The target was a cupin from Streptomyces.

Target sequence: MGTQSGQPGRVTVVGPSERRPGPPTPGMERQEAFATQDMWSGLIRTAPGMVSGWHHHGDYDTVVYVLSGRVKIDFGAGGADSVTGRPGDFIRVPRDTVHREGNPSAEPAEALVLRVGKGPSTFNVEGPAS

Starting nanobody (VHH), numbered sequentially along the chain: QVQLQESGGGSVQPGGSLTLSCAASGYDISKYYFGWFRQAPGKENEGVAAITPDGGDTTYADSVKGRFTISRDNAKDTVYLRMNSLKPEDTAIYYCASAKFNPDRWGYDVYWGQGTQVTVSS

A model of the two together, with the target as the first chain:
């Protein structure tokens, strides 16, 4: 199998006009740059105040790099743990970790997302981990 | 152009209730996300509650969950924040904001109201 969008063995570029829409989530717009058998990379923009539902990414390890705004990740038993990334921060969400993300700030948030793994990449659940 | 005006702020005792309103003018708000935000003295502006254009999903800051309720009436172009069991730490200027995704910029256009003061005195 060749690489996405390019010839085997070539370095490729995906510019803003070449990104594809990612799966929609209320208040969270995604653009895909690369999707391969074992990697997904793209951008997410989140409206002020919006929070996702609870989910995990199965057999994907996820890294988020915050470009603007804030990214808050809630996790842990009963959803009691959280971290907040600011512009310049990296956040890592391990495989099979139930979490939700949101933008607690008053301005739109933007982040780079990289997932490495395999299989289905999103599993929605009814609530936080037990 | 969306214009937003908050009302319903004021002073209450701890444990009291207030309902804030955000009236939008000149636009069909059914395509807009809405949120309530607050800024206490010396603190950053923080999100309090948000609601999707059709009202189907709502989100809340942990500090207000179970006490505050956001709602919208698209026919009246109005968004509400019902605040129950108010505490001194809820004292802040409360702002209504609307957001619509602009695919041409791949970003959100955000419009703000002027704010309304809520004071909870012990």
């Amino acid at each position: 199998m060749g690489t996405q969008s390019g010839q085997p063995g070539r370095v490729t570029v995906v510019g803003p006009s070449e990104r594809r829409p990612g799966p929609p989530t209320p208040g969270m717009e995604r653009q895909e740059a690369f999707a391969t058998q074992d990697m997904w990379s793209g951008l997410i923009r989140t409206a002020p105040g919006m929070v996702s539902g609870w989910h995990h990414h199965g057999d994907y390890d996820t890294v988020v790099y915050v470009l603007s705004g804030r990214v808050k990740i809630d996790f842990g038993a009963g959803g009691a743990d959280s971290v907040t990334g600011r512009p310049g921060d990296f956040i890592r969400v391990p495989r099979d970790t139930v979490h939700r993300e949101g933008n607690p700030s008053a301005e739109p948030a933007e982040a780079l997302v990289l997932r490495v793994g395999k299989g289905p990449s999103t599993f929605n659940v009814e609530g936080p981990a037990s | 152009q969306v214009q937003l005006q908050e009302s319903g702020g004021g002073s209450v005792q701890p444990g009291g209730s207030l309902t804030l309103s955000c009236a939008a003018s000149g636009y069909d708000i059914s395509k807009y996300y809405f949120g309530w935000f607050r800024q206490a003295p010396g603190k950053e502006n923080e999100g309090v509650a948000a609601i999707t254009p059709d009202g189907g999903d709502t989100t809340y800051a942990d500090s207000v969950k179970g006490r505050f309720t956001i709602s919208r009436d698209n026919a009246k172009d109005t968004v509400y924040l019902r605040m129950n069991s108010l505490k001194p730490e809820d004292t802040a200027i409360y702002y209504c904001a609307s957001a619509k995704f602009n695919p041409d910029r791949w970003g959100y256009d955000v419009y703000w109201g002027q704010g309304t003061q809520v004071t909870v005195s012990s």

All structures and outcomes described here were computed, and none rests on a binding measurement.

## Trial 1: position 108

The change Y108->W was made in CDR3 of the starting design, which served as the first template (the best design so far). Binder Y108 lay against target R45, T46, A47 and P108 and hydrogen-bonded to the backbone of target G27.

The change was expected to strengthen the complex. W108 kept the tyrosine's packing partners, added packing against target G27 and E29, and made its hydrogen bond to the backbone of target R45 instead. The larger indole probably covered this patch more fully while still offering a hydrogen-bond donor. W108 was carried into the template.

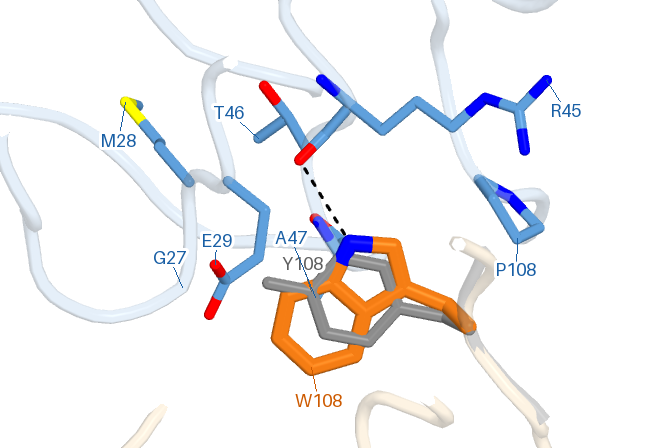
Y108->W with target G27, M28, E29, R45, T46, A47 and P108; in the close-ups, the old side chain is gray, the new one orange and the target blue. Throughout, dashed lines are the polar contacts of just the one model drawn; the text counts only contacts that most of the models share.

## Trial 2: position 33

Y33->P altered a CDR1 residue that rested on target P26, G27 and M50 and hydrogen-bonded to the G27 backbone.

Relative to the template, predicted binding deteriorated. P33 reached only target M50, and the hydrogen bond from binder T59 to the backbone of target G49 also disappeared. Proline was probably too short to cover P26 and G27, and it may have strained the binder's backbone. The template kept Y33.

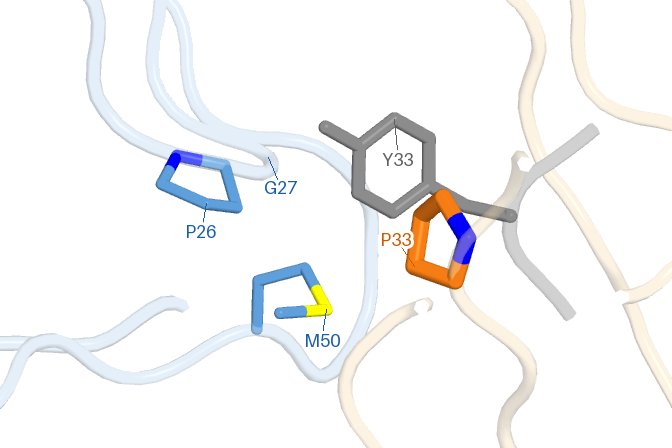
Y33->P with target P26, G27 and M50.

## Trial 3: positions 59 and 99

This trial tested T59->V + A99->L. Binder T59, in CDR2, hydrogen-bonded to the backbone of target G49 and leaned on target V51. A99, in CDR3, only grazed target A47 and P48.

For this binder, the pair was predicted to help binding. L99 settled against target P48. V59 gave up the hydrogen bond and lay in light contact with target G49, M50 and V51, while binder A50 lost its contact with G49. Better nonpolar cover of P48 may have outweighed these losses, although this trial could not apportion the credit. Both changes entered the template.

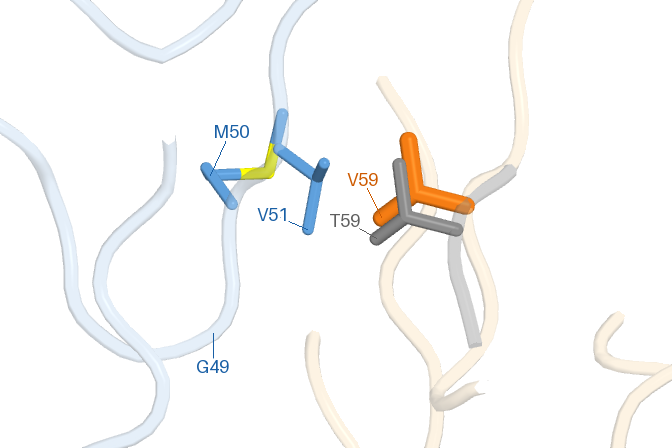
T59->V with target G49, M50 and V51.

## Trial 4: positions 99 and 108

L99->V + W108->F made two CDR3 side chains smaller. Binder L99 touched target P48, and W108 spanned target G27, E29, R45, T46, A47 and P108, with a hydrogen bond to the R45 backbone.

In this variant, the modelled interaction with the target was disfavoured. V99 still met P48, but F108 lost both the G27 contact and the hydrogen bond, which a phenyl ring cannot form. These losses offered a plausible reason, though the valine could also have contributed. Neither change was kept.

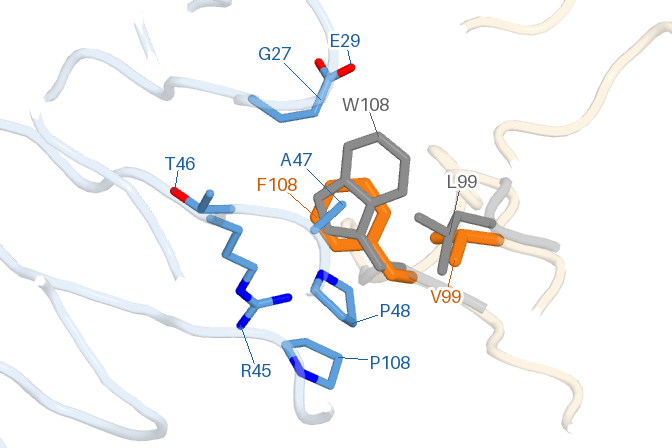
W108->F and L99->V with target G27, E29, R45, T46, A47, P48 and P108.

## Trial 5: position 110

V110->H replaced a CDR3 valine that sat against two target prolines, P48 and P108.

With histidine in place, the binder was predicted to underperform the template by a wide margin. The complex could not be modelled reliably, so no new contacts could be assigned. A larger, more polar ring may have fitted poorly where a compact nonpolar side chain had met the prolines. V110 was retained.

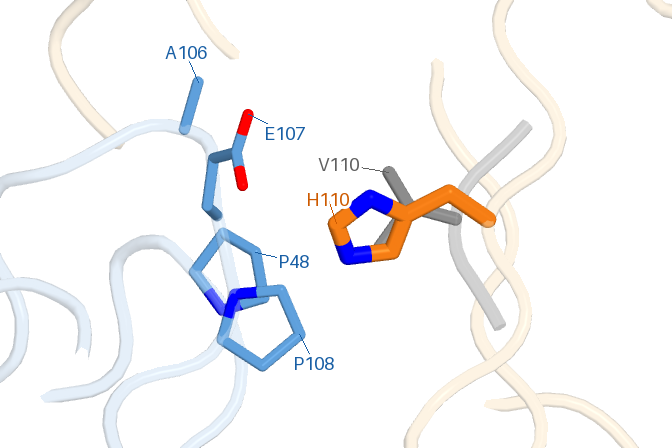
V110->H with target P48, A106, E107 and P108.

## Trial 6: position 99

L99->V was next tested alone, at the CDR3 position that contacted target P48.

The change was a predicted loss for binding. V99 only brushed target A47 and P48, a lighter contact than it had made in trial 4. Valine, one carbon smaller than leucine, apparently covered the proline less dependably. The template kept L99.

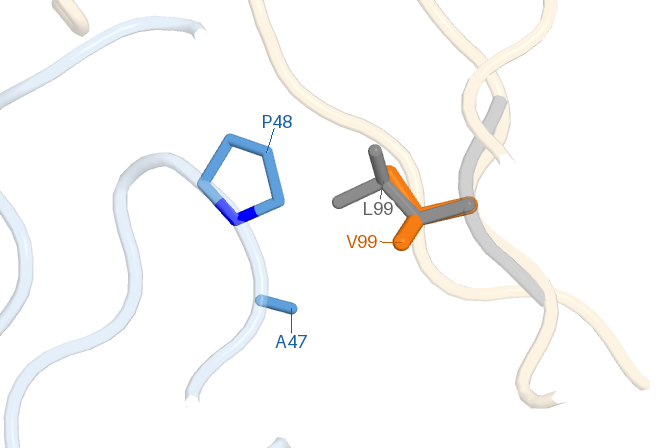
L99->V with target A47 and P48.

## Trial 7: position 108

W108->F was likewise tested alone. The CDR3 tryptophan covered target G27, E29, R45, T46, A47 and P108 and hydrogen-bonded to the R45 backbone.

The change was expected to weaken the complex greatly, and no trustworthy binding geometry emerged. Phenylalanine probably lacked both the area and the donor that this site favoured. The contacts did not explain why it had done less harm alongside L99->V in trial 4, so the size of the penalty was less certain than its direction. W108 stayed.

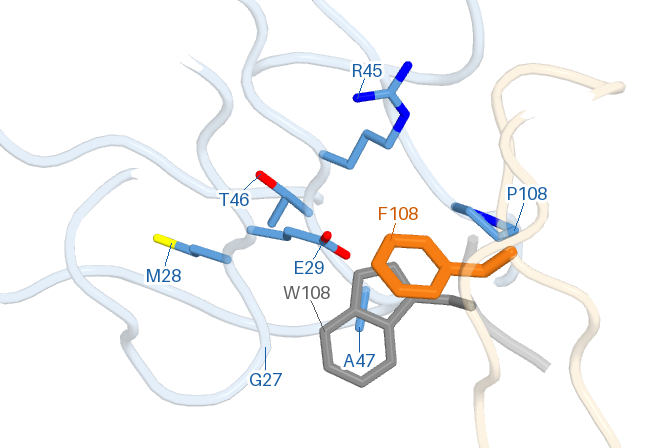
W108->F with target G27, M28, E29, R45, T46, A47 and P108.

## Trial 8: positions 105 and 106

R105->F + W106->F changed adjacent CDR3 residues. Binder R105 had only marginal contact with target R45. W106 lay across the target strand residues R30, Q31, L43 and R45, and its backbone hydrogen-bonded to R45.

Predicted binding deteriorated sharply relative to the template, and the binder could not be placed with confidence. Shrinking the broad W106 ring was a likely cause, but replacing a charged arginine with a hydrophobic ring could also have disturbed the loop. Both changes were discarded.

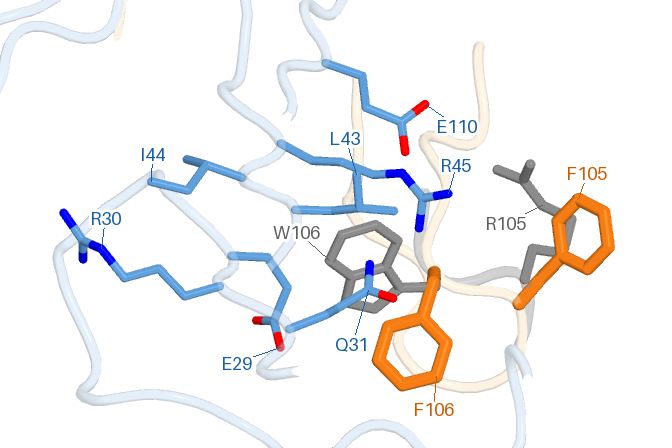
W106->F and R105->F with target E29, R30, Q31, L43, I44, R45 and E110.

## Trial 9: position 101

F101->L replaced a CDR3 phenylalanine whose only packing partner was target E29.

The change was predicted to hinder binding severely, and it left no dependable model of the complex. So limited a contact did not readily explain the size of the effect. Because leucine is also hydrophobic, the flat ring itself may have mattered, either against E29 or in supporting the shape of CDR3. The template kept F101.

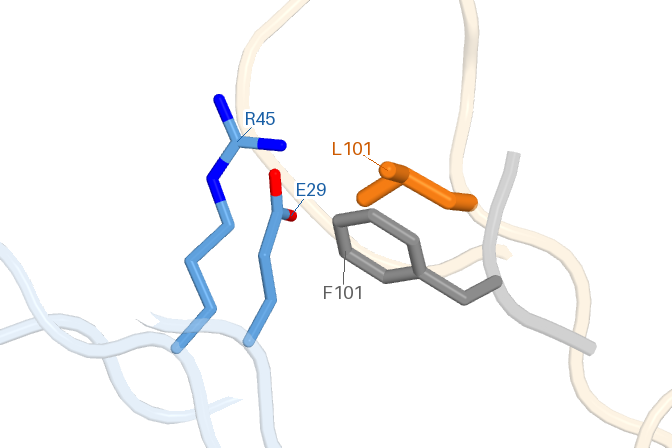
F101->L with target E29 and R45.

## Trial 10: position 99

L99->M exchanged the branched CDR3 side chain resting on target P48 for an unbranched one.

In this variant, the computed interaction with the target was favoured. M99 had the same partner, P48, so the contacts alone did not account for the gain. Methionine may simply have fitted the proline surface more closely than leucine. M99 was carried into the template.

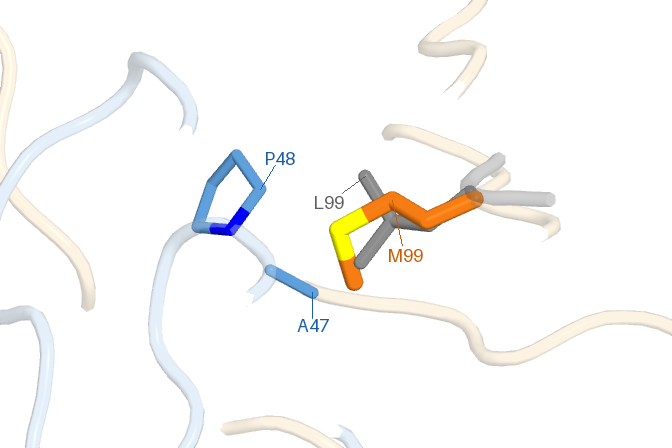
L99->M with target A47 and P48.

## Trial 11: position 99

M99->I placed a beta-branched residue where the binder's methionine met target P48.

With isoleucine in place, the binder roughly matched the template in predicted binding. I99 also lay against P48. This argued that methionine's flexibility was not essential, and that valine had suffered from its size more than from its branching. Why leucine fell short of methionine while its isomer did not remained unexplained. The template kept M99.

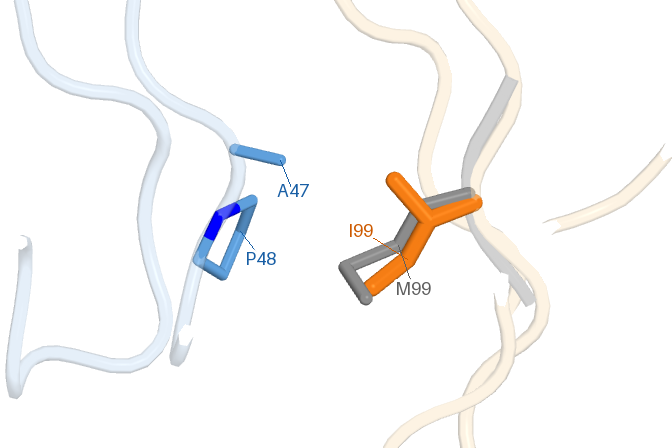
M99->I with target A47 and P48.

## Trial 12: position 101

F101->E introduced an acidic side chain in place of the CDR3 ring that touched target E29.

The change was a large predicted loss for binding. E101 remained against E29, bringing two negative charges together. Nearby, binder W106 gained contacts with target E29 and E110, and W108 lost target T46. Repulsion probably contributed, but uncharged leucine had also fared badly, which pointed to removal of the ring as the shared problem. F101 stayed.

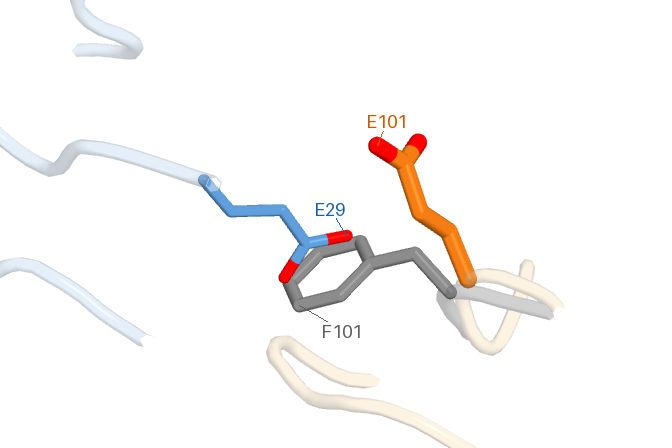
F101->E with target E29.

## Trial 13: positions 33 and 101

Y33->K + F101->L removed aromatic rings from CDR1 and CDR3. Binder Y33 covered target P26, G27 and M50 and hydrogen-bonded to the G27 backbone, while F101 touched target E29.

The pair was expected to weaken the complex greatly, and the prediction gave no reliable arrangement of the two chains. F101->L alone had produced the same result, so the effect of lysine at position 33 could not be judged. The template was unchanged.

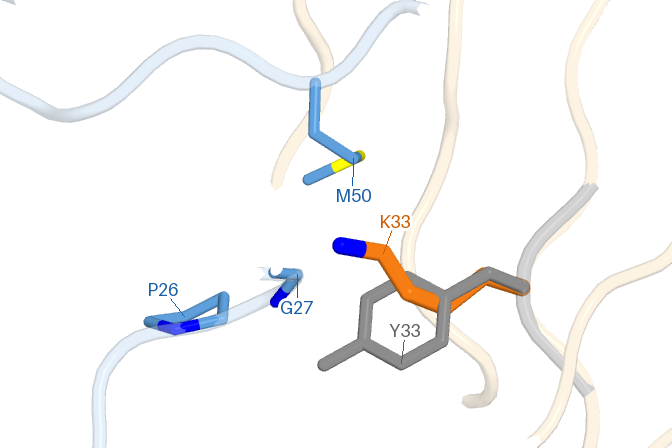
Y33->K with target P26, G27 and M50, the variant laid onto the earlier design's pose.

## Trial 14: positions 101 and 106

F101->N + W106->Y put smaller, more polar residues at two CDR3 positions. Binder F101 met target E29, and W106 covered target R30, Q31, L43 and R45, with a backbone hydrogen bond to R45.

Relative to the template, predicted binding deteriorated steeply, and the binder's position was too uncertain for contacts to be read. Loss of the F101 ring may have been sufficient, given trials 9 and 12, so the trial said little about tyrosine at position 106. Neither change was adopted.

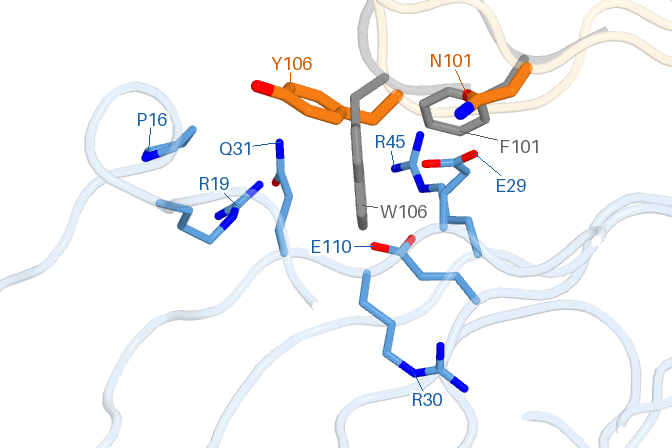
W106->Y and F101->N with target P16, R19, E29, R30, Q31, R45 and E110, the variant laid onto the earlier design's pose.

## Trial 15: positions 33 and 52

Y33->G + T52->R removed a side chain from CDR1 and lengthened one in CDR2. Binder Y33 lay on target P26, G27 and M50 and hydrogen-bonded to the G27 backbone, whereas T52 only skimmed target P26.

The pair was predicted to hinder binding markedly. G33 made no persistent contact, while R52 reached P26 and hydrogen-bonded to the backbone of target V51. Binder A50 and M99 gained contact with target M50. However, binder V59, which in the template had come to rest on target M50 and V51, lost both, and the salt bridge from binder D62 to target K72 broke. The interface appeared to have shifted, whether through the gap left by the tyrosine or the bulk of the arginine. Both changes were dropped.

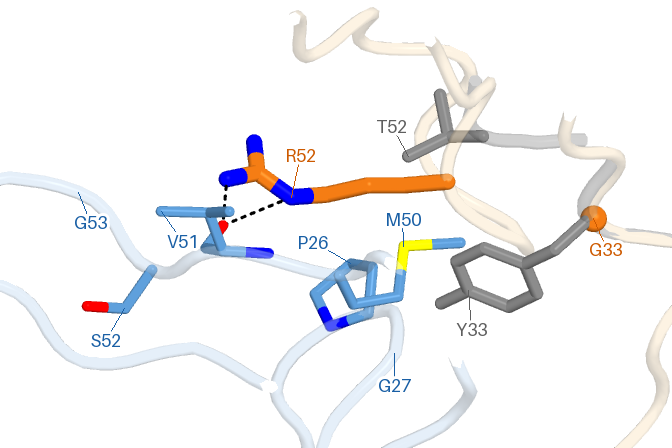
T52->R and Y33->G with target P26, G27, M50, V51, S52 and G53.

## Trial 16: position 33

Y33->F removed only the hydroxyl from the CDR1 tyrosine, which contacted target P26, G27 and M50 and hydrogen-bonded to the G27 backbone.

In this variant, the modelled interaction with the target was essentially unaffected. F33 preserved the packing against P26, G27 and M50 without the hydrogen bond. Together with trial 2, this suggested that the ring supplied most of the value at this position. The template kept Y33.

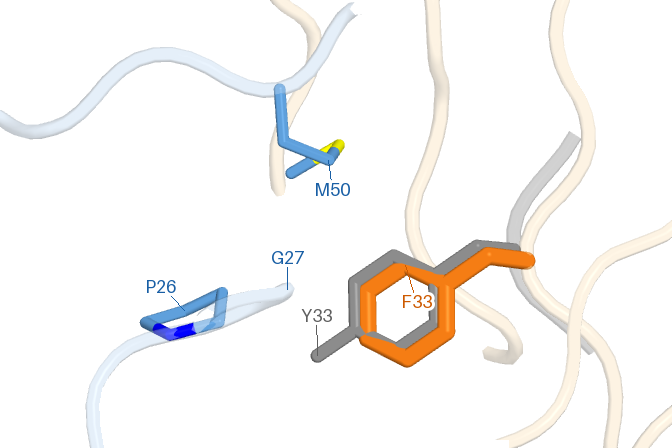
Y33->F with target P26, G27 and M50.

## Trial 17: positions 54 and 108

D54->N + W108->Y neutralised a CDR2 aspartate and restored the original CDR3 tyrosine. Binder D54 had no stable contact with the target. W108 covered target G27, E29, R45, T46, A47 and P108 and hydrogen-bonded to the R45 backbone.

With both changes in place, the binder was predicted to fall far below the template. N54 also stayed clear of the target. Y108 hydrogen-bonded to the backbones of target G27 and M28, but lost the E29 contact and the bond to R45. As in trial 1, the indole seemed to suit the site better despite the tyrosine's hydrogen bonds, although an indirect effect of N54 could not be excluded. Neither change was kept.

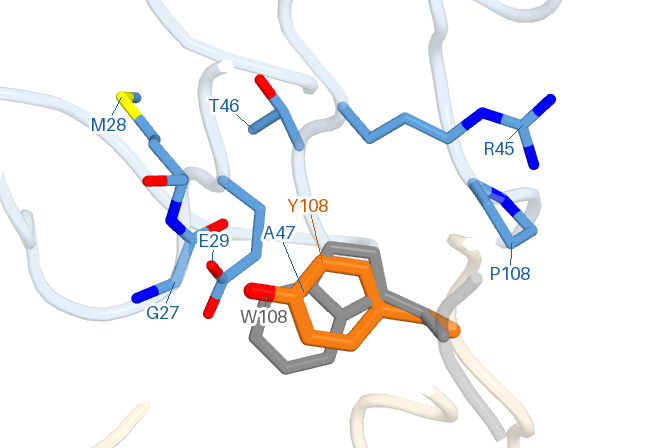
W108->Y with target G27, M28, E29, R45, T46, A47 and P108.

## Final design and target preferences

The best design overall was the template from trial 10, which carried T59->V + A99->M + Y108->W. It was predicted to bind far better than the starting design, and its interface was modelled with confidence.

Final sequence: QVQLQESGGGSVQPGGSLTLSCAASGYDISKYYFGWFRQAPGKENEGVAAITPDGGDTVYADSVKGRFTISRDNAKDTVYLRMNSLKPEDTAIYYCASMKFNPDRWGWDVYWGQGTQVTVSS

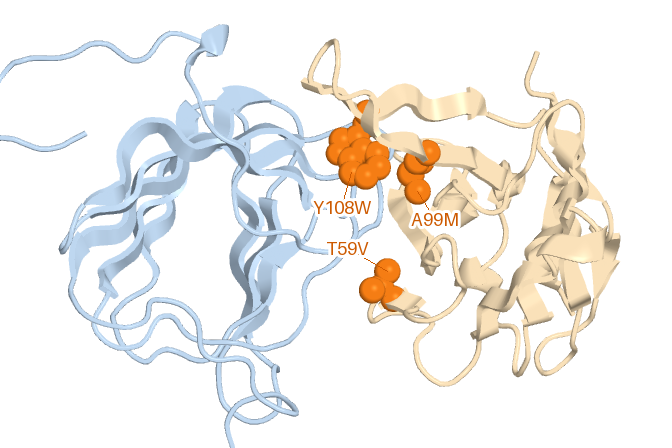
The whole final complex, with the target pale blue, the binder pale orange and the side chains that differ from the start as orange spheres.

The predictions favoured aromatic cover of the target surface around E29 and R45. At binder position 108, tryptophan was preferred to tyrosine and phenylalanine, probably for its breadth and its hydrogen bond to the R45 backbone. Position 101 favoured phenylalanine over both leucine and glutamate. W106 covered the neighbouring strands and appeared worth keeping, although it was never changed alone.

The target's prolines favoured nonpolar partners of suitable size. Against P48, binder position 99 did best with methionine or isoleucine, less well with leucine and worse again with valine. Position 110, against target P48 and P108, favoured valine over histidine. Position 33 accepted either tyrosine or phenylalanine over target P26, G27 and M50. V59 lay on target M50 and V51, but its own contribution was not isolated.

The binder's framework supplied further modelled contacts that no trial changed directly. E44 formed a salt bridge with target R70, as did D62 with target K72 and R100. The G47 backbone hydrogen-bonded to that of target P104, F37 lay on target P48, G49 and A106, and N45 and W112 also met A106.

Overall, the predictions argued against removing the ring at binder position 33 or 101, shrinking W108, placing an acid beside target E29, or putting a bulky polar residue at position 110.